# Shaping a minibinder for a putative crotonase core protein

The target is a putative crotonase core protein from Botryosphaeriaceae fungi, possibly just one domain of it.

Target sequence: MQFTTVATILAGAAAVAAAPTPSTLQSFNVEGLKWSTTPSQTQVSFDFNDPNSGIKTNCYWSPVLIGGVYTCNNNDNVKYAFNDDMTQMSVAVTFPKGTLDDSDAYYIANGTAATAKTCQGTTAGQDCQGAPHIFLTINEIQGVA

Starting binder, 71 residues: DRPFIWTFRFEAPRVIVTYPADRPELLPRLIELLRSFRVPGFPLAADFRPHYREEDDGDLRRVELDAEPAQ

Structure prediction before any mutation:
């Protein structure tokens, strides 16, 4: 029994019975991550690019609460979150159908990475930035069919 | 008519598969689908073998797969 046959059945495709090329998953890219923190709130911004789906957007939110999941302003398919001390971030992307395979399924991929934060004190709290380029390794894929 | 929802969680060299407990016959197909993805940190064409940890958690079944060559 061929492994490619199961992938073809799930994709709903027929024609190509030859071994399909395996999907290659690339990390998500975050650029220009910065935030400002006061005792009551955090304001965050970054640019986002997902090479897998071609989604590019900018994300900003004020206030950011610890434990919250936020949607990027210009794309509802991109959601993000931070851990309590902003040393880790996660981004979840809902892929358009056809991004990973030809099935009727759609997929949600989550990527995580350290922010590598650098912070400076301010009168009200601190200003911080992440590494100039953050690559979030995809660590979870959810399928829905 | 309910959507079928599954999850692959990558914790190299292990993948945790979560799927509806009332569809146990689909695990071999999900493993074949998993092999079609090339995820950083996992070898291309890896064998995925169950690691004796099948657990039901309410409506979900969780299976741990090892992504290593067979011994």
């Amino acid at each position: 029994m061929q492994f490619t046959t199961v992938a073809t059945i799930l994709a709903g495709a027929a024609a190509v019975a030859a071994a399909p090329t395996p999907s290659t998953l690339q990390s998500f890219n975050v650029e220009g991550l910065k935030w400002s923190t006061t005792p009551s709130q955090t304001q965050v911004s970054f640019d986002f690019n997902d090479p897998n789906s071609g989604i590019k957007t900018n994300c900003y939110w004020s206030p950011v609460l610890i434990g919250g999941v936020y949607t990027c302003n210009n794309n509802d398919n991109v959601k993000y979150a931070f851990n309590d001390d902003m040393t880790q971030m996660s981004v979840a992307v809902t892929f358009p159908k056809g991004t990973l395979d030809d099935s009727d399924a759609y997929y949600i991929a989550n990527g995580t990475a350290a922010t590598a934060k650098t912070c400076q004190g301010t009168t009200a709290g601190q200003d911080c930035q992440g590494a100039p380029h953050i690559f979030l390794t995809i660590n979870e894929i959810q399928g829905v069919a | 008519d309910r959507p079928f929802i599954w999850t692959f969680r990558f914790e190299a060299p292990r993948v945790i598969v979560t799927y509806p407990a009332d569809r146990p016959e689909l695990l071999p197909r999900l493993i074949e689908l998993l092999r079609s993805f090339r995820v950083p940190g996992f070898p291309l064409a890896a064998d995925f073998r169950p690691h004796y940890r099948e657990e039901d958690d309410g409506d979900l079944r969780r299976v741990e797969l090892d992504a290593e060559p067979a011994q």

The site includes the target's strand N139 to A145, nearby Y107, and loops around P22 to L25 and L100 to A105. Every structure and outcome here is computed, not measured.

Each step edits the running best. Edited positions belong to the binder, and the residues they touch belong to the target.

## The binder's loop and its neighbours

Step 1 changes R to E at position 35, R to S at 38 and V to I at 39. R35 has no steady contact, V39 grazes L25 and I138, and R38 rests on T24 while forming backbone hydrogen bonds with S23 and L25. Would these edits compromise the binder's hold?

Result: Unlikely; the predicted hold stays about the same, so the starting design remains the running best. S38 keeps the backbone bonds and hydrogen-bonds to T24, while I39 meets L25. Arginine seems dispensable at 38.

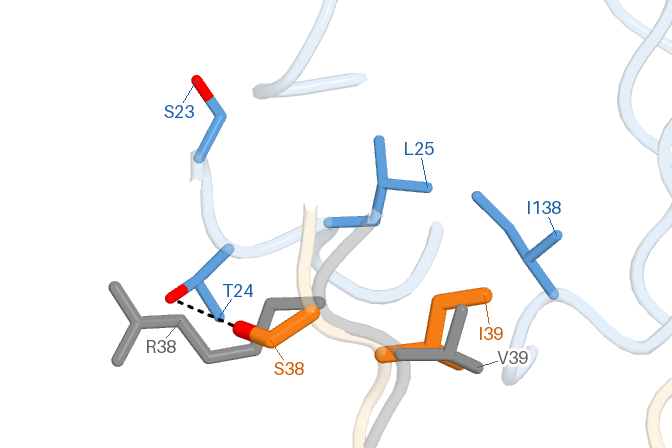
R to S at 38 and V to I at 39 near target S23, T24, L25 and I138, with old side chains gray, new ones orange and target residues blue. Dashes in these pictures mark polar contacts in a single prediction; the text follows the consensus of the predictions, so the two can differ.

Step 2 changes E to H at position 32 and R to E at 35, both without steady contacts, and R to M at 38, beside T24. True or false: this variant would outperform the running best.

Result: False, it is predicted to underperform. The pose shifts, and M38 lies against S23 and T24 but loses its backbone bond to S23, a possible cost.

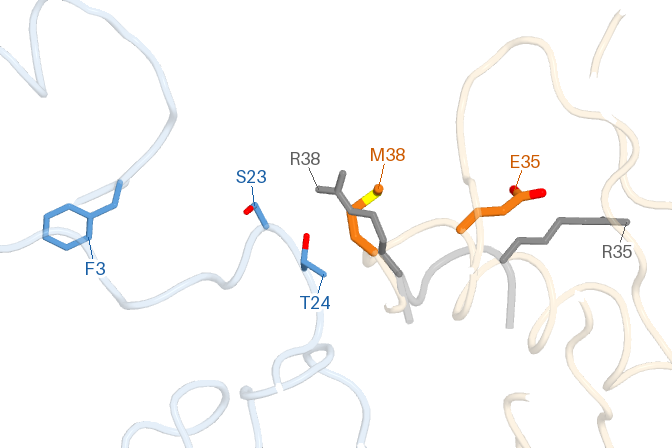
R to M at 38 and R to E at 35, with target F3, S23 and T24.

Step 3 changes P to E at position 3, E to R at 32 and R to K at 38. P3 brushes V144 and A145. Is it correct that this variant outperforms the running best?

Result: Incorrect; it underperforms in the model. K38 keeps arginine's contacts and E3 settles against V144 and A145, so the new contacts offer no clear explanation.

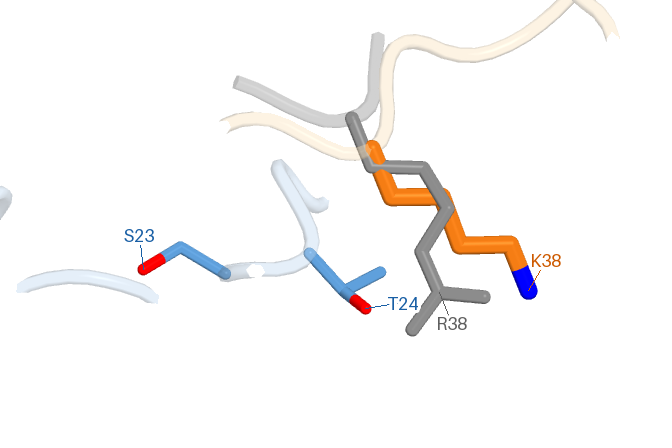
R to K at 38, with target S23 and T24.

Step 4 changes R to L at position 29, which touches V6, and R to M at 38. Would this help or hurt the interaction?

Result: Hurt, by prediction. L29 loses V6, while M38 keeps both backbone bonds and also reaches P22. Added nonpolar contact may be worth little here.

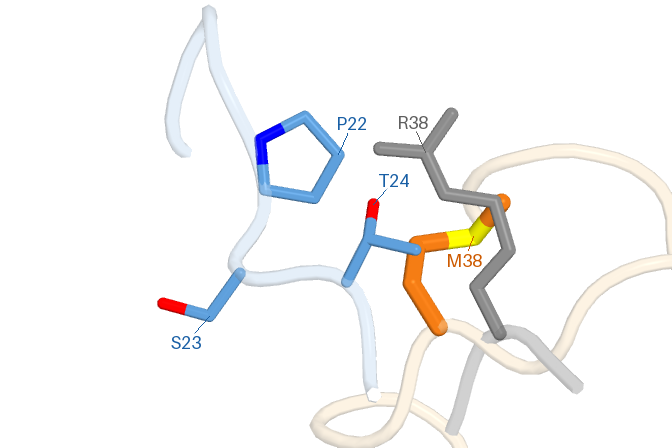
R to M at 38, with target P22, S23 and T24.

## Along the paired strands

Step 5 changes F to G at position 4, T to S at 7 and R to W at 38. F4 has a backbone bond with A145, and T7 lies against E140. Does the binder bind better?

Result: No, it is predicted to bind far worse. The pose shifts, G4 loses the A145 bond and S7 moves to Q142, while W38 keeps arginine's contacts. Flexible glycine may fray the strand.

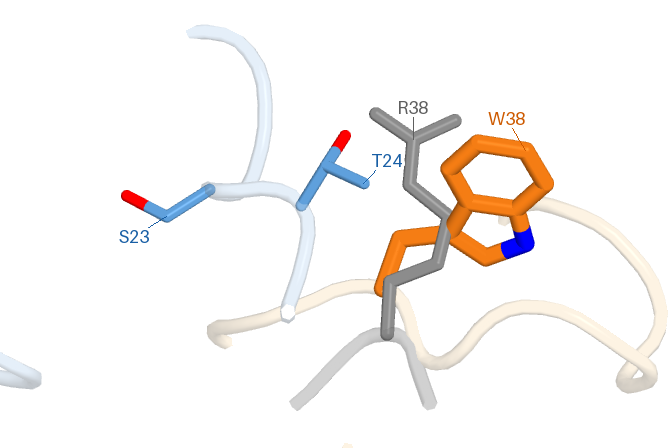
R to W at 38, with target S23 and T24.

Step 6 changes R to K at position 9 and R to Q at 29. R9 forms a salt bridge with E140, and R29 touches V6. Would this compromise the hold?

Result: Unlikely; the computed hold is about the same. Both interactions disappear, suggesting that neither is essential.

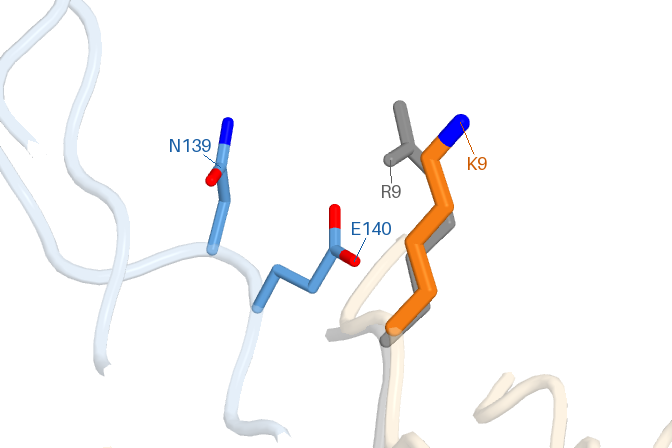
R to K at 9, with target N139 and E140.

Step 7 changes P to A at position 3, F to V at 8 and E to K at 32. F8 has a backbone bond with I141. True or false: this variant would outperform the running best.

Result: False, it is expected to fall far behind. V8 keeps the bond, but the pose shifts and the binder's W6 loses V144 and A145. Phenylalanine's bulk may support the binder's own fold.

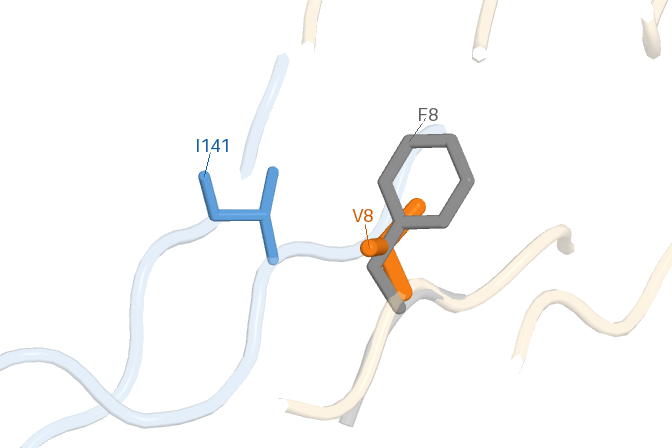
F to V at 8, with target I141.

Step 8 changes W to F at position 6 and E to S at 32. W6 covers A105, Y107 and G143 to A145, with a backbone bond to G143. Is it correct that this variant outperforms the running best?

Result: Incorrect; predicted performance is on par, and the running best stays. F6 keeps only Y107 and G143, including the backbone bond, which seems enough here.

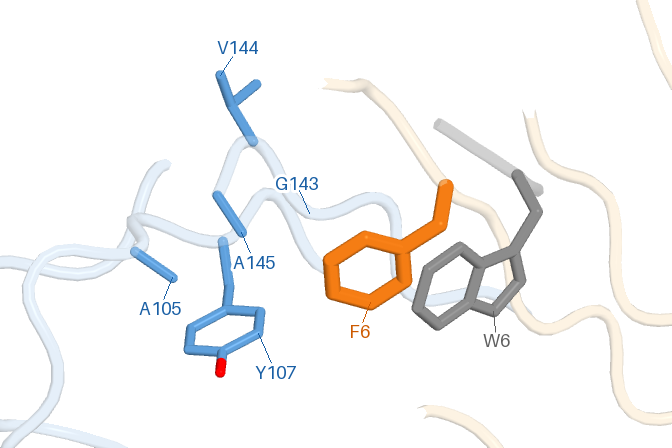
W to F at 6, with target A105, Y107 and G143 to A145.

Step 9 changes P to G at position 3, R to W at 29 and F to Y at 37. F37 sits against L100, Y107 and I141. Would this help or hurt?

Result: Hurt, according to the model. The pose shifts, W29 loses V6, and Y37 trades Y107 for L25. A hydroxyl may suit this greasy patch poorly, though the other edits could be responsible.

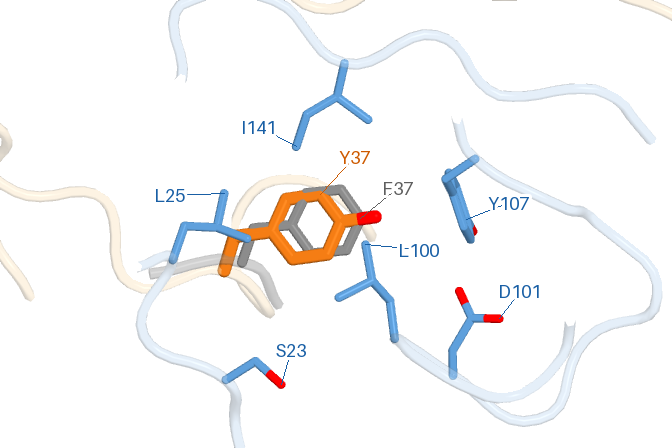
F to Y at 37, with target L25, L100, Y107 and I141.

Step 10 changes F to I at position 8 and F to L at 10. F8 pairs with I141; F10 pairs with N139 and covers N139 to I141. Does the binder bind better?

Result: No, predicted binding is far worse. Both backbone bonds survive, but the pose shifts and L10 touches only N139. As in step 7, losing aromatic bulk may leave the strand poorly supported.

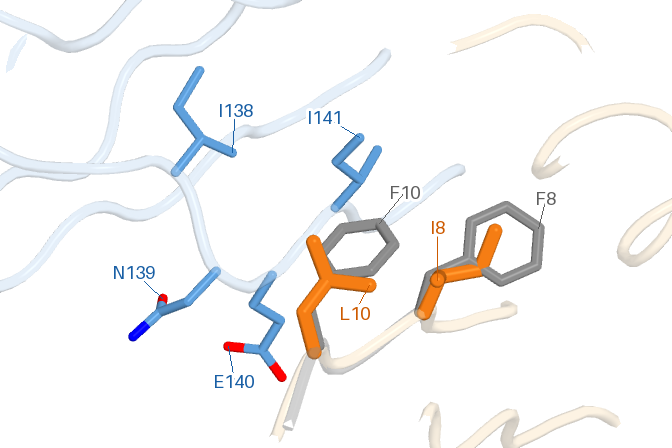
F to L at 10 and F to I at 8, with target I138 to I141.

## Around the target's loops and strand end

Step 11 changes R to E at position 35, which has no steady contact, and P to D at 40, which grazes L25. Would this compromise the hold?

Result: Unlikely; the modelled hold is about the same. D40 gains a backbone bond with L25, but the pose shifts and the binder's F10 loses E140, perhaps cancelling the gain.

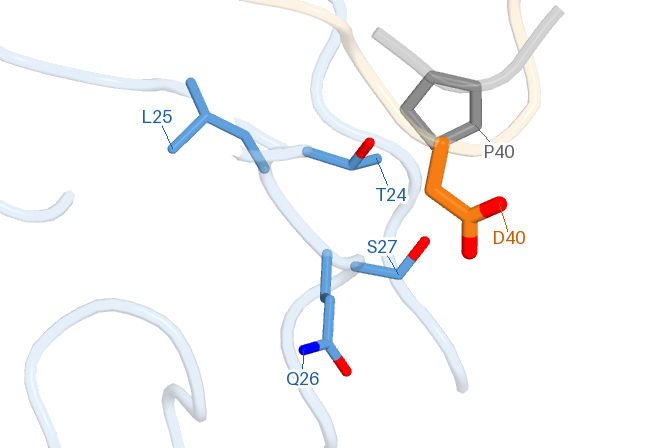
P to D at 40, with target T24 to S27.

Step 12 changes F to Y at position 4, E to Q at 32 and L to P at 44. Only F4 has a steady contact, with A145. True or false: this variant would outperform the running best.

Result: False, the two are predicted to tie. In a shifted pose, Y4 keeps the backbone bond and also leans on A145. Either ring seems acceptable.

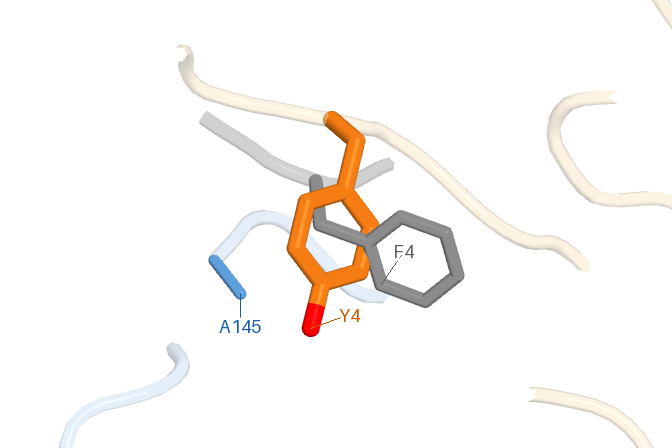
F to Y at 4, with target A145.

Step 13 changes F to T at position 37, R to I at 38 and L to V at 44. F37 covers L100, Y107 and I141, and R38 bonds to S23 and L25. Is it correct that this variant outperforms the running best?

Result: Incorrect; it is expected to underperform. The pose shifts, and T37 and I38 only skim the target. Losing both the ring's packing and the backbone bonds probably loosens the loop.

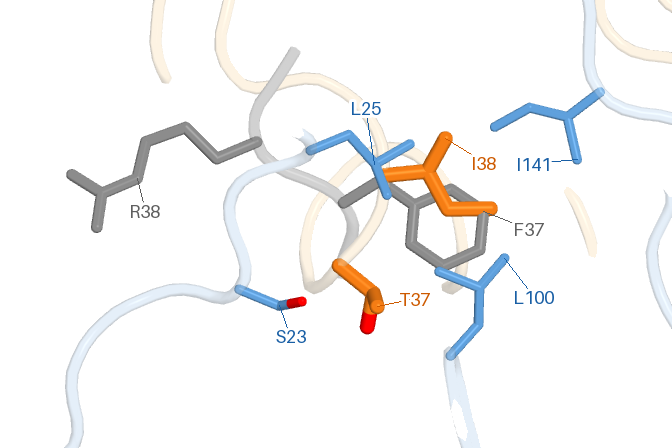
R to I at 38 and F to T at 37, with the old binder laid onto the new pose, near target S23, L25, L100 and I141.

Step 14 changes F to Y at position 4, paired with A145, and R to N at 38, paired with S23 and L25. Would this help or hurt?

Result: Help, by prediction, and this becomes the running best. Y4 leans on A145, while N38 keeps arginine's contacts and adds a hydrogen bond to P22's backbone. The short amide seems well placed for that loop. Since Y4 was part of a tie in step 12, N38 is the likelier contributor, though it is never tested alone.

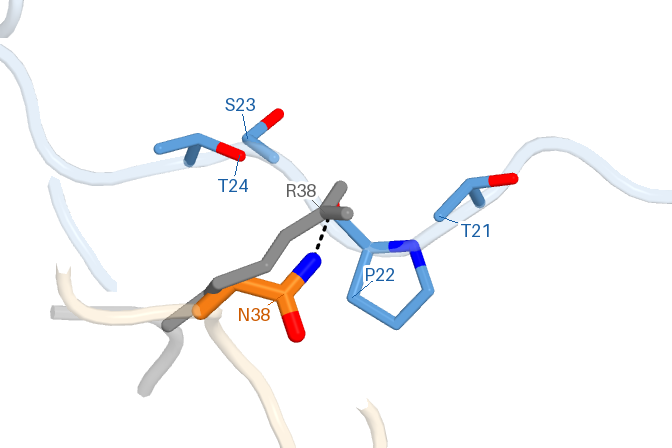
R to N at 38, with target T21 to T24.

Step 15 changes I to D at position 5, L to R at 33 and F to M at 42. I5 touches Q142 and V144, L33 now touches D101 and Y107, and F42 has no steady contact. Does the binder bind better?

Result: Yes, predicted binding improves, and all three edits carry forward. R33 forms a salt bridge with D101 and hydrogen bonds to S103 and Y107. D5 only grazes the target, and M42 makes no steady contact. Arginine plausibly suits this acidic, hydroxyl-bearing patch better than leucine, but its effect is not isolated.

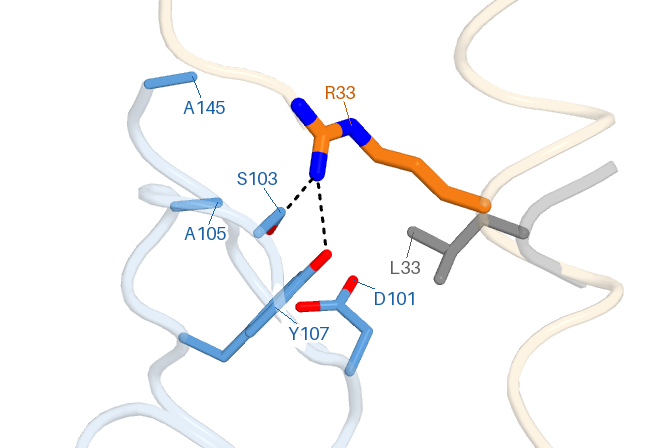
L to R at 33, with target D101, S103 and Y107.

## The aromatic contacts

Step 16 changes W to F at position 6, F to K at 10 and A to P at 45. W6 covers Y107 and G143 to A145, F10 touches L25, N139 and I141, and A45 has no steady contact. Would this compromise the hold?

Result: Yes, severely, in the prediction. The binder adopts a different pose, with F6 near V69, Y80 and V91 and K10 without steady contact. Given step 8, F6 alone seems an unlikely cause; a charge replacing the ring at 10 is more suspect.

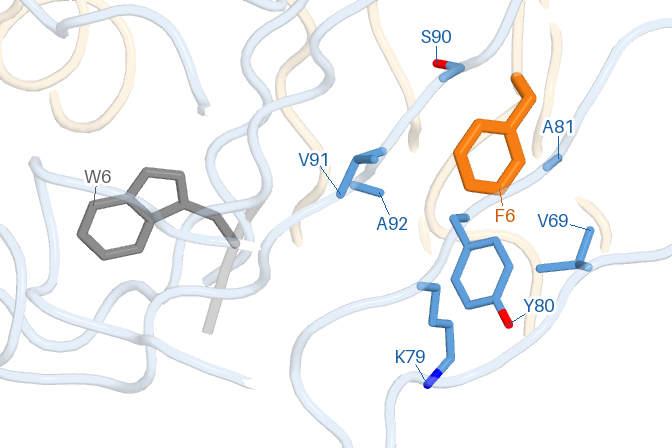
W to F at 6, with the old binder laid onto the new pose, near target V69, Y80 and V91.

Step 17 changes W to F at position 6, over Y107 and G143 to A145, and S to A at 36, which touches D101. True or false: this variant would outperform the running best.

Result: False, it is predicted to underperform. F6 loses A145 and A36 loses D101. Serine's hydroxyl may suit that acidic neighbour, or the larger ring may matter more in this design.

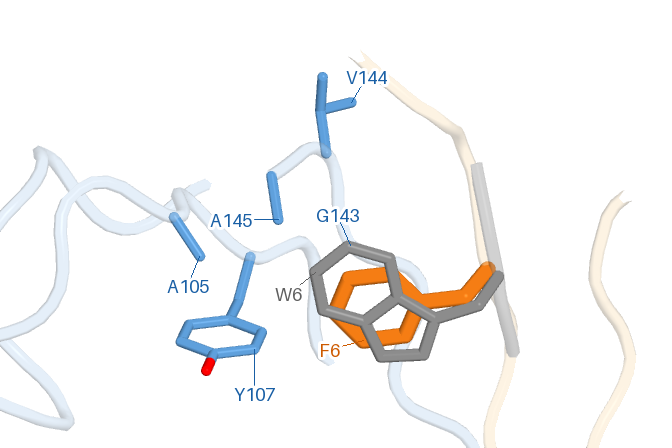
W to F at 6, with target Y107 and G143 to A145.

Step 18 changes W to F at position 6, F to L at 37 and F to A at 48. F37 now spans L25, L100 and I141, and F48 has no steady contact. Is it correct that this variant outperforms the running best?

Result: Incorrect; its computed binding is weaker. F6 keeps tryptophan's contacts, but L37 holds only L100, and N38 loses its backbone bond to S23. Leucine may underfill the patch, and A48 could weaken the binder's fold.

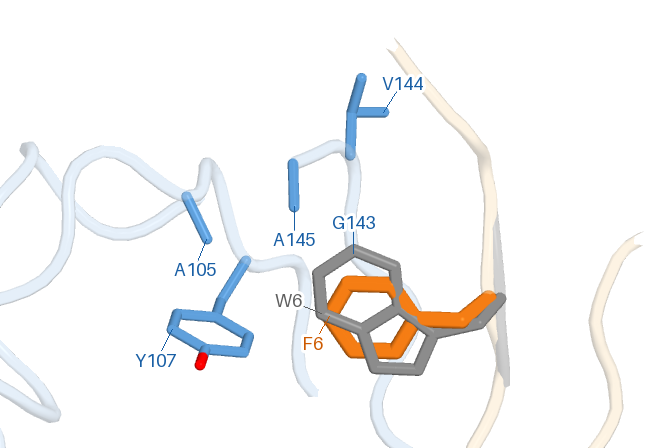
W to F at 6, with target A105, Y107 and G143 to A145.

## What this target wants

The best design comes from step 15 and carries Y4, D5, R33, N38 and M42. Its interface is confidently modelled, and it is predicted to bind far better than the start.

Final binder: DRPYDWTFRFEAPRVIVTYPADRPELLPRLIERLRSFNVPGMPLAADFRPHYREEDDGDLRRVELDAEPAQ

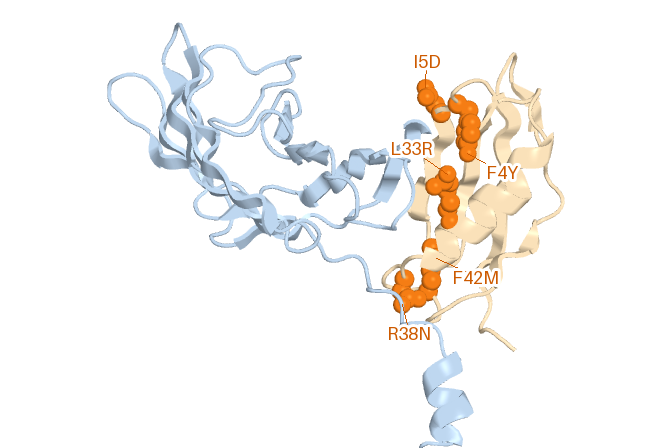
The whole final complex, with the target pale blue, the binder pale orange and side chains that differ from the start as orange spheres.

The predictions favor a binder strand whose positions 4, 6, 8 and 10 pair with the target's A145, G143, I141 and N139, each carrying an aromatic side chain. Tyrosine or phenylalanine serves at 4, tryptophan is the safer choice at 6, and phenylalanine is preferred at 8 and 10.

Beside the strand, they favor phenylalanine at 37 against the target's L25, L100 and I141, asparagine at 38 bonding to the P22 to L25 backbone, and arginine at 33 facing D101, S103 and Y107, with serine at 36 nearby. The salt bridge from binder position 9 appears optional.

Variants with glycine at 4, non-aromatic residues at 8, 10 or 37, or nonpolar residues at 38 all fare worse in the predictions. Because edits always come in groups, these preferences remain inferences.